Client: Which surface of the target does this minibinder cover?

Consultant: It covers a mostly helical face of a DUF7344 domain-containing protein from Natrialbaceae, mainly using its own first strand and first helix. The structures and binding outcomes here are all computational estimates, not measurements.

Client: The target sequence is: MDEERLRDVLEAVEAMESDASPDVLLDVLSDRYARYVLYHLSDESTATLDALADTATGLAATESGAIATPGDREEIRVRLYHLVLPKLDAAGYLEFDSETRTVERGDIPAVIRELLRNA

The 63-residue starting binder is: SLFPPGEEIMIQLRVSKENAEVVMNLIASWYERKGFEVEAELVYPDDESDYAWVRVRILKKRQ

Predicted starting complex, target first:
Amino acid sequence: MDEERLRDVLEAVEAMESDASPDVLLDVLSDRYARYVLYHLSDESTATLDALADTATGLAATESGAIATPGDREEIRVRLYHLVLPKLDAAGYLEFDSETRTVERGDIPAVIRELLRNA
Amino acid sequence: SLFPPGEEIMIQLRVSKENAEVVMNLIASWYERKGFEVEAELVYPDDESDYAWVRVRILKKRQ
């Protein structure tokens, strides 16, 4: 059901848009931290790395039911800085300034915004 | 009982005062959109600290 819906949406995107790669969309949607970052930016056009790390830490903590430690947050922050934000920047979904550690919302595909709303 | 025993998840994280309200609202909204009952609050430890505690309590859905 969620998988079938996702496939239907991605097939429609592939049929309609030449610049939206299904492989890139699947890679982003399979990464929970990428989803948390894009969720934050769907409501806030700019964010600092630290604010994104806080949101992502809070959303990730529910899987364990635990209070996040400073070490948990730092691991997430490092992953955002070195992996997640550069990947989303390369995809054009946000602009990451690694020197100022700030992020601006880019062109997030409507299919991603809709999936995040319904997920 | 048809309803499972109540379980709740407590999220607690330390967030800078300038980001705390936004982060709290985003986390709460994430679970509210999924149909959970959510209670959220900010706790300020004192005037000199530069952070607040974001506490979000997530209750299981009811039928």

Each step mutates the baseline, the best binder so far. The first is V15I, on the first strand, where Val15 rests against target Asp54. What happens?

Consultant: Predicted affinity is lower, so valine stays. Ile15 still meets target Asp54, and the contacts don't explain the loss.

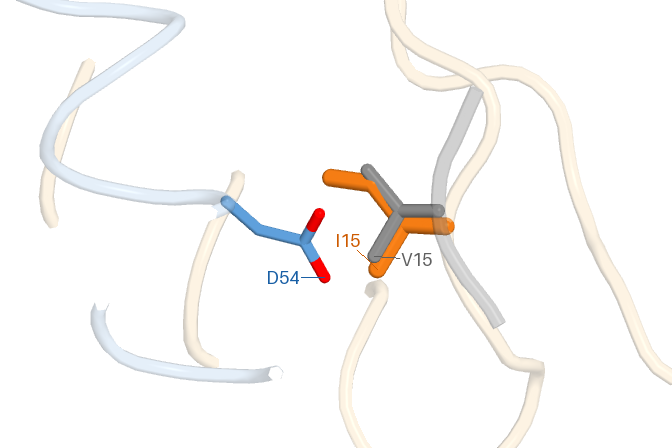
V15I beside target Asp54, with the old side chain gray, the new one orange and target residues blue. Throughout, dashed lines are the polar contacts of just the one model drawn; some don't hold up in repeat predictions, and the text doesn't count them.

Client: Next is L26T, in the first helix. Leu26 lies against target Tyr39, His40 and Asp43, with a backbone hydrogen bond to that tyrosine.

Consultant: Computed binding goes up sharply, and this becomes the baseline. Thr26 sits against target Tyr39, His40 and Thr55. Binder Ser29 now hydrogen-bonds to target Tyr39 and binder Arg33 leans on it, though binder Tyr31 loses its bond to the backbone of target Leu59. The shorter side chain probably lets the helix settle better around the target tyrosine.

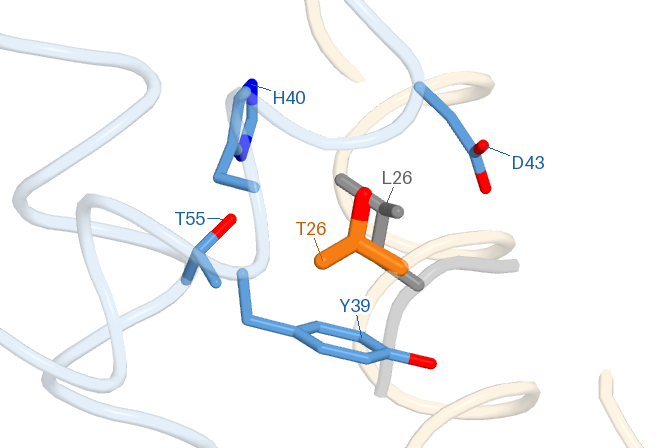
L26T with target Tyr39, His40, Asp43 and Thr55.

Client: What about I27V, W30Y and Y31W together? All three helix residues touch target Leu59. Ile27 also meets target Thr55, Trp30 meets target Tyr36 and Tyr39, and Tyr31 hydrogen-bonds to target Thr62.

Consultant: Predicted affinity is about the same, and the baseline stands. Val27 loses target Thr55. Tyr30 gives up target Tyr36 but hydrogen-bonds to target Glu63, while Trp31 keeps the bond to target Thr62 and trades target Leu59 for Glu63. Gains and losses may cancel.

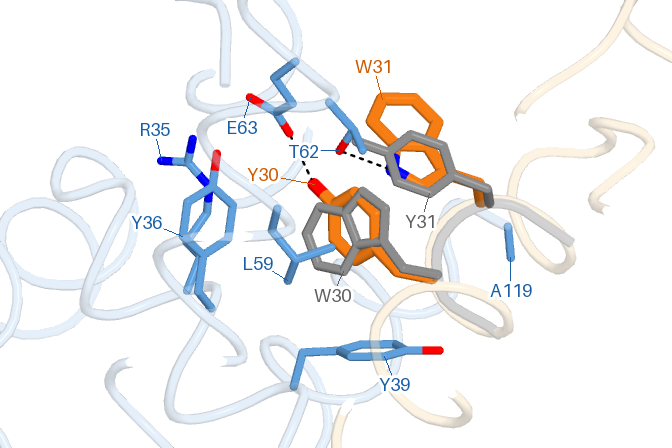
W30Y and Y31W with target Tyr36, Tyr39, Leu59, Thr62 and Glu63.

Client: And R14A? Arg14, on the strand, only grazes target Asp54.

Consultant: Computed binding holds level, so the mutation isn't kept. Ala14 brushes the same residue. The arginine's charge seems to contribute little, despite the nearby acid.

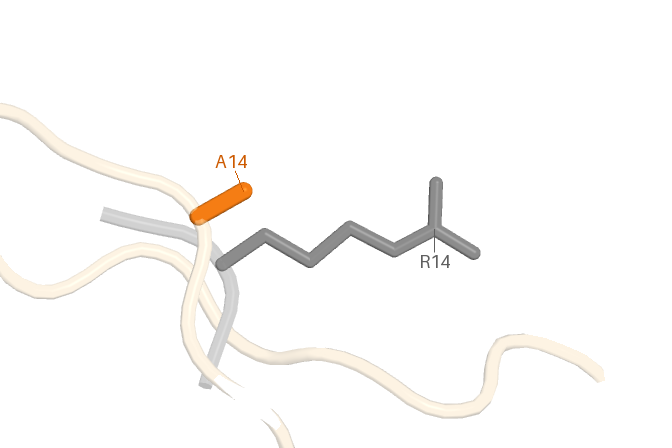
R14A, with no target residue close enough to be drawn.

Client: T26W puts tryptophan where the helix's threonine touches target Tyr39, His40 and Thr55. How does it fare?

Consultant: The variant is predicted to bind far more weakly and is dropped. It has no reliable placement on the target, so its contacts are unknown. The large double ring probably cannot fit where threonine does.

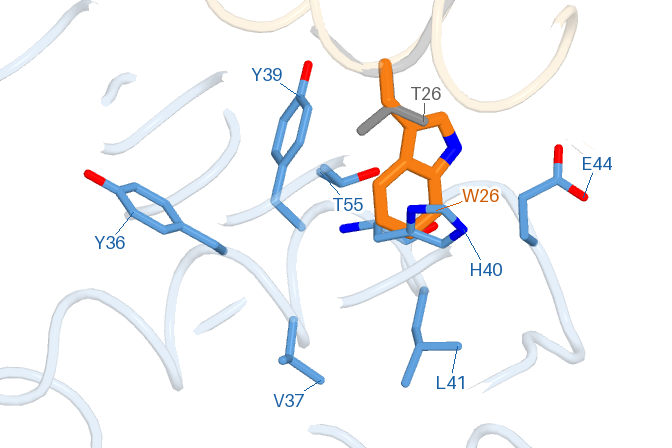
T26W laid onto the earlier design's pose, near target Tyr39, His40 and Thr55.

Client: V23I adds one carbon to a helix residue that contacts target Ala51 and Asp54. What follows?

Consultant: Predicted affinity is much lower, so Val23 remains. Ile23 keeps target Asp54 but loses Ala51. Binder Tyr31 and Arg33 gain hydrogen bonds to the target backbone, which fail to compensate. The extra bulk may shift the helix out of a close fit.

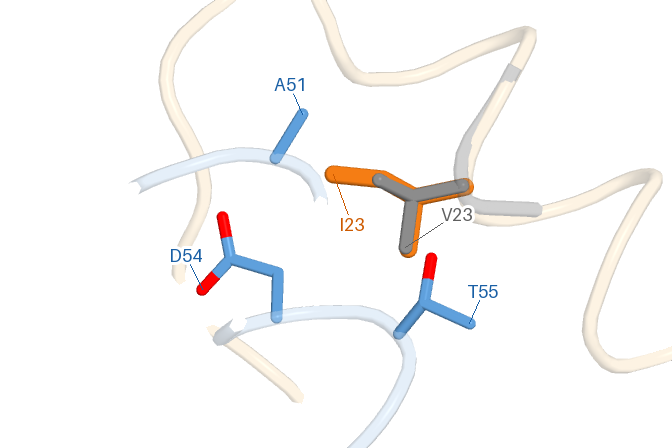
V23I with target Ala51, Asp54 and Thr55.

Client: The next step combines Q12T, S16E and W30Y. Strand residues Gln12 and Ser16 have no lasting target contact, while Trp30 lies against target Tyr36, Tyr39 and Leu59.

Consultant: This set is predicted to impair binding and is left behind. Thr12 stays out of contact, Glu16 sits against the like-charged target Asp50, and Tyr30 again swaps target Tyr36 for a bond to Glu63. Binder Ile27 loses target Thr55, and binder Tyr31 loses its bond to target Thr62. Repulsion or poorer helix packing could be responsible, but this step cannot separate them.

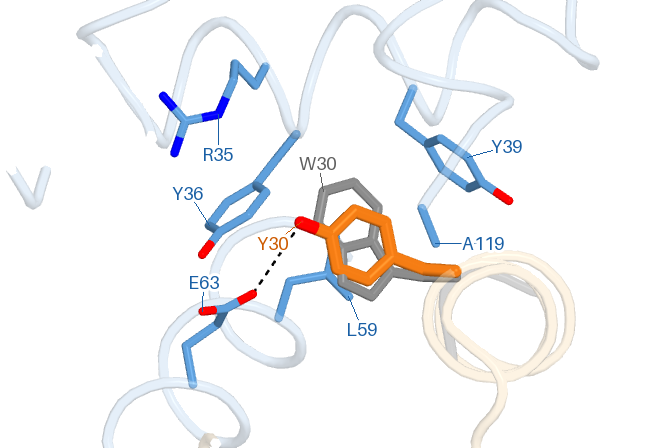
W30Y with target Tyr36, Tyr39, Leu59 and Glu63.

Client: How about P4L, T26S and Y31W? Pro4 is in a loop with no regular target contact. Thr26 touches target Tyr39, His40 and Thr55, and Tyr31 touches target Leu59 and Thr62.

Consultant: Computed binding is essentially unchanged, and none is adopted. Leu4 finds no partner, Ser26 replaces threonine's packing with a hydrogen bond to target His40, and Trp31 meets target Thr62 and Glu63. Another small polar residue appears acceptable at binder position 26, at least in this combination.

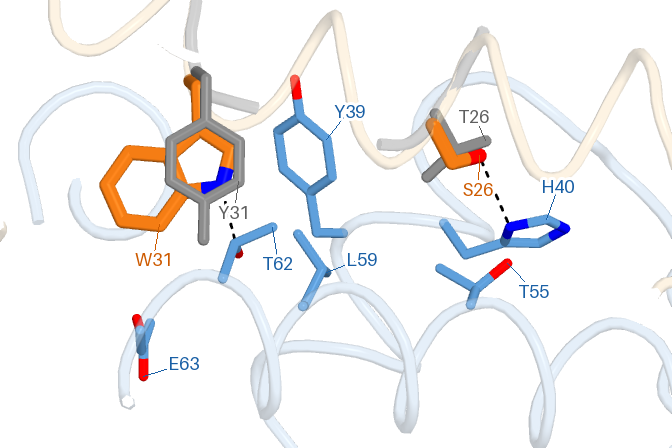
Y31W and T26S with target Tyr39, His40, Thr62 and Glu63.

Client: Then come I9Y, I11H and R33I. On the strand, Ile9 skims target Thr62 and Ile11 covers target Gly58 and Thr62. On the helix, Arg33 leans on target Tyr39.

Consultant: Computed binding goes down steeply, leaving the baseline in place. No trustworthy bound arrangement emerges. Replacing the strand's isoleucines with more polar rings may spoil their fit, but losing the arginine could matter too.

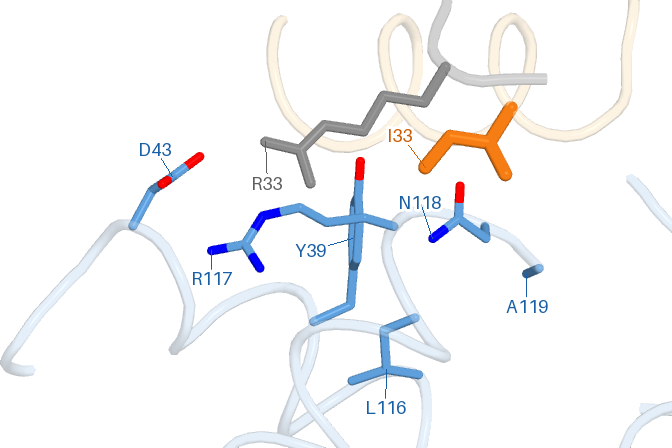
R33I with target Tyr39, Asp43, Leu116 and Arg117.

Client: What if V23I comes with I27V? Val23 contacts target Ala51 and Asp54, and Ile27, one turn along, contacts target Thr55 and Leu59.

Consultant: The pair is predicted to impair binding greatly and isn't retained. Ile23 again loses target Ala51, and Val27 meets target Gly58 and Leu59. Binder Ile11 and Ile58 both lose target Thr62. V23I alone brings a large predicted loss, and trimming its neighbor evidently doesn't rescue it.

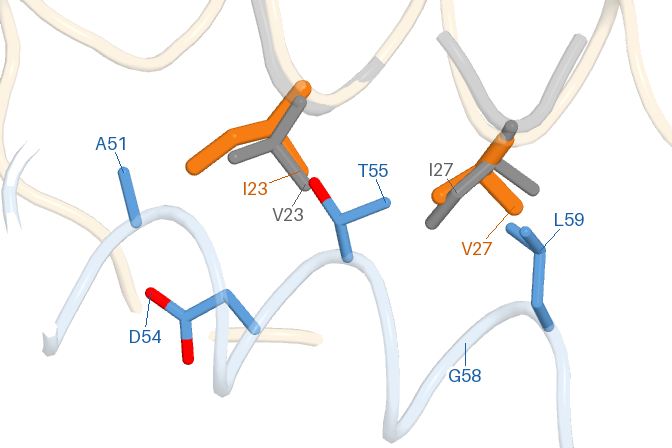
I27V and V23I with target Ala51, Asp54, Thr55, Gly58 and Leu59.

Client: Now N19G, V23F and R33Y, all in the helix. Asn19 touches target Ala51, Val23 touches target Ala51 and Asp54, and Arg33 touches target Tyr39.

Consultant: Predicted affinity is far lower, so the baseline holds. The binder can't be placed with confidence. Phenylalanine plausibly crowds a spot where even isoleucine seems too big, and glycine may loosen the helix, though neither effect is isolated.

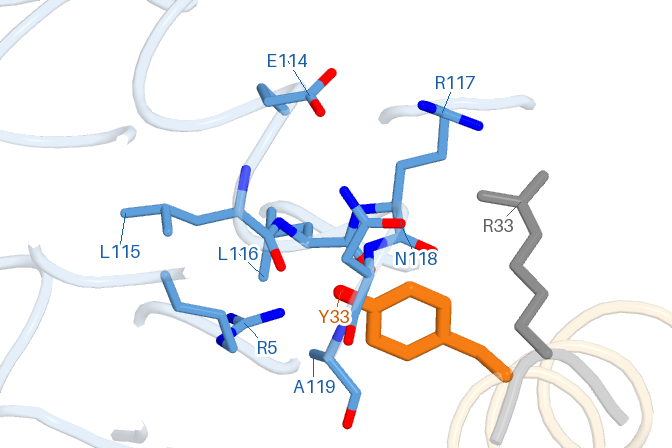
R33Y laid onto the earlier design's pose, near target Leu116, Arg117 and Ala119.

Client: What do V15R and K34L do? Val15 rests on target Asp54. Lys34, in the helix, contacts target Ala119 and hydrogen-bonds to its backbone.

Consultant: This design is predicted to bind much more weakly and is discarded. Its position on the target is uncertain. Arginine may be too long for valine's place even beside an acid, and leucine's side chain cannot donate lysine's hydrogen bond.

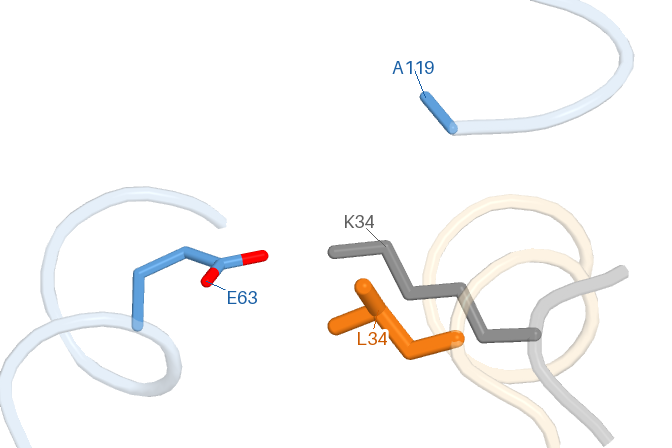
K34L laid onto the earlier design's pose, near target Glu63 and Ala119.

Client: Consider P4S, T26Y and K34R. Loop residue Pro4 has no stable partner, Thr26 sits against target Tyr39, His40 and Thr55, and Lys34 bonds to target Ala119.

Consultant: Computed binding goes down a long way, and nothing carries forward. There is no dependable complex to inspect. Tyr26 is the natural suspect, given the result with tryptophan alone there, but the other mutations could contribute.

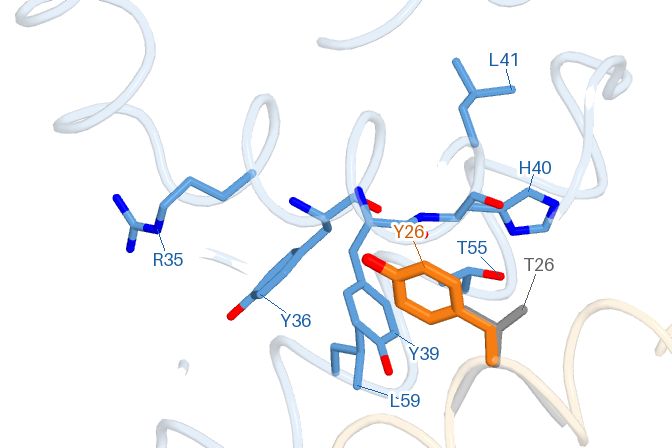
T26Y laid onto the earlier design's pose, near target Tyr36, Tyr39, His40 and Thr55.

Client: And I9L alone, where the strand's Ile9 lightly brushes target Thr62?

Consultant: Predicted affinity hardly moves, so isoleucine stays. Leu9 rests more fully on target Thr62, but either aliphatic side chain seems to serve.

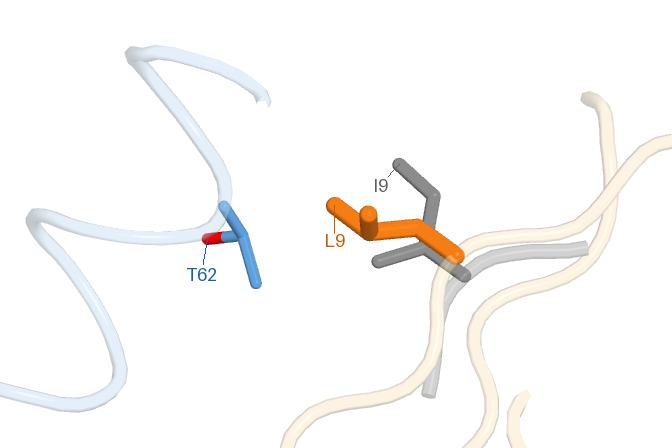
I9L beside target Thr62.

Client: I11R and R14Q are also on the strand. Ile11 covers target Gly58 and Thr62, and Arg14 just reaches target Asp54.

Consultant: Together they are predicted to impair binding severely, and the baseline is unchanged. No convincing placement appears. Since binder position 14 tolerates alanine, Arg11 is the likelier cause: it brings a long, charged side chain to an uncharged patch.

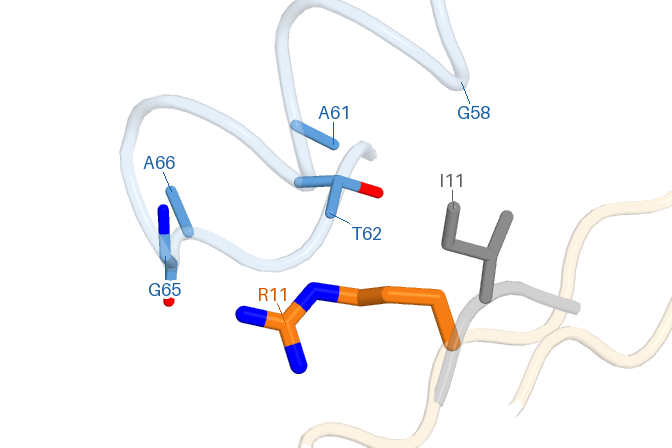
I11R with target Gly58, Ala61 and Thr62.

Client: What about I27S with K34W? In the helix, Ile27 lies against target Thr55 and Leu59, while Lys34 bonds to the backbone of target Ala119.

Consultant: Predicted affinity is much lower, and both are dropped. The modelled complex is too uncertain to give contacts. Serine would remove hydrophobic packing, and tryptophan would replace a flexible charged group with a bulky ring. Either could account for the loss.

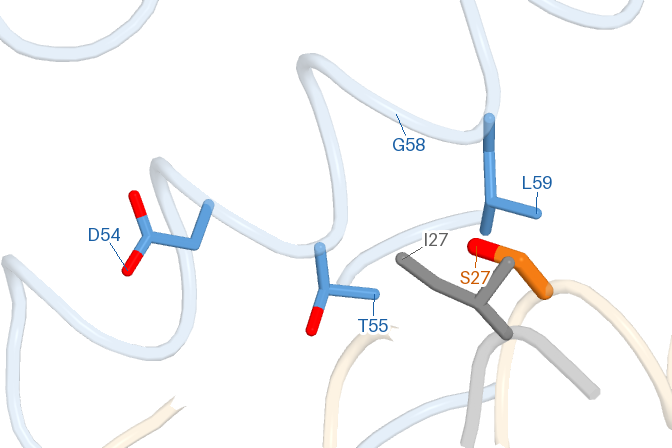
I27S with target Asp54, Thr55, Gly58 and Leu59.

Client: This step has S16E, Y31W and K34R. Ser16 has no consistent contact, Tyr31 touches target Leu59 and bonds to target Thr62, and Lys34 bonds to target Ala119.

Consultant: The design is predicted to bind more tightly, and all three enter the baseline. Trp31 keeps the bond to target Thr62 and reaches target Glu63. Arg34 still touches target Ala119 but bonds to the backbone of target Leu116, and binder Arg33 gains contact with target Arg117. Glu16 lies near target Asp50, a like charge. Arginine's longer reach may help, but each mutation also appears in combinations with no predicted gain, so none earns the credit alone.

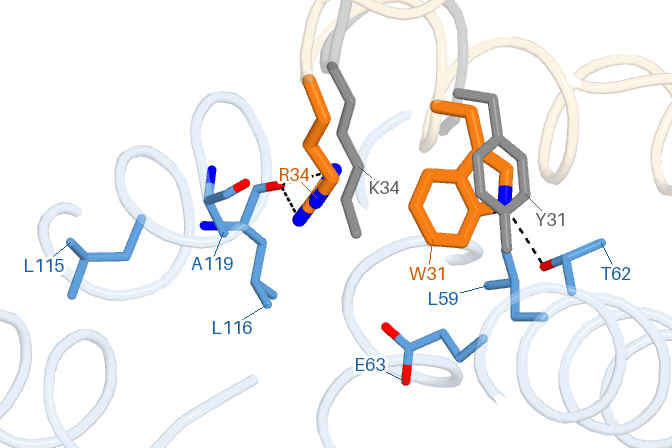
Y31W and K34R with target Thr62, Glu63, Leu116 and Ala119.

Client: And I11L with E18P? Ile11 covers target Gly58 and Thr62, while Glu18, near the start of the helix, makes no lasting target contact.

Consultant: Computed binding goes up, and this becomes the baseline. Leu11 covers the same two residues, Pro18 stays out of contact, and binder Leu13 moves from target Gly58 to Asp54. Leucine may reseat the strand, or proline may steady the helix's first turn. The contacts don't settle which matters.

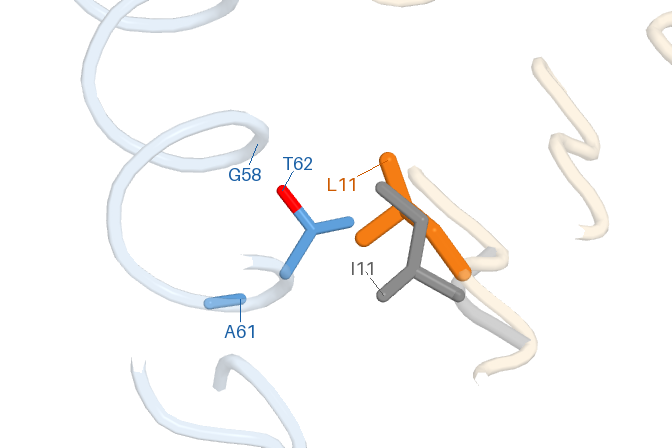
I11L with target Gly58, Ala61 and Thr62.

Client: Which design is best overall?

Consultant: That one, carrying I11L, S16E, E18P, L26T, Y31W and K34R. Its predicted affinity is far higher than the starting binder's, and its interface is modelled with confidence. Its sequence is: SLFPPGEEIMLQLRVEKPNAEVVMNTIASWWERRGFEVEAELVYPDDESDYAWVRVRILKKRQ

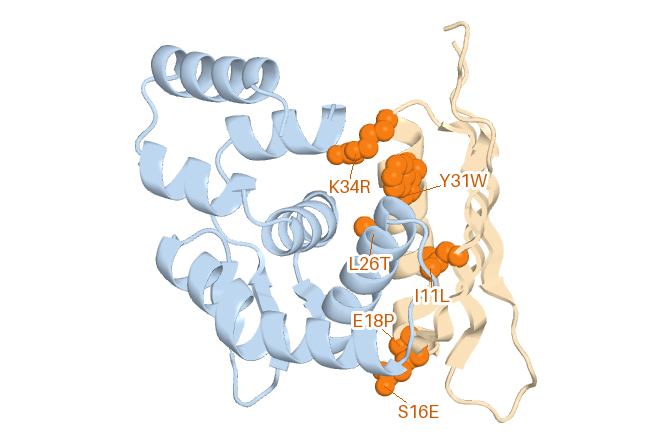
The whole final complex, with the target pale blue, the binder pale orange and side chains that differ from the start as orange spheres.

Client: So what does this target want from a binder?

Consultant: The predictions favor compact side chains where the binder's helix approaches the target. The clearest single gain is threonine at binder position 26, facing target Tyr39, His40 and Thr55. Valine suits binder position 23, by target Asp54.

Around these, the favored design keeps hydrophobic cover: binder Leu11 and Ile27 span target Gly58, Leu59 and Thr62, and binder Trp30 meets target Tyr36 and Tyr39. Hydrogen bonds run from binder Ser29 and Arg33 to target Tyr39, from binder Trp31 to target Thr62, and from binder Arg34 to the backbone of target Leu116. Support for these residues comes from modelled contacts and combined mutations.

The predictions argue against large rings at binder position 26 and even one extra carbon on its valines at 15 and 23. Less directly, they disfavor polar or charged residues at binder positions 11 and 27, and hydrophobic replacements at 33 and 34.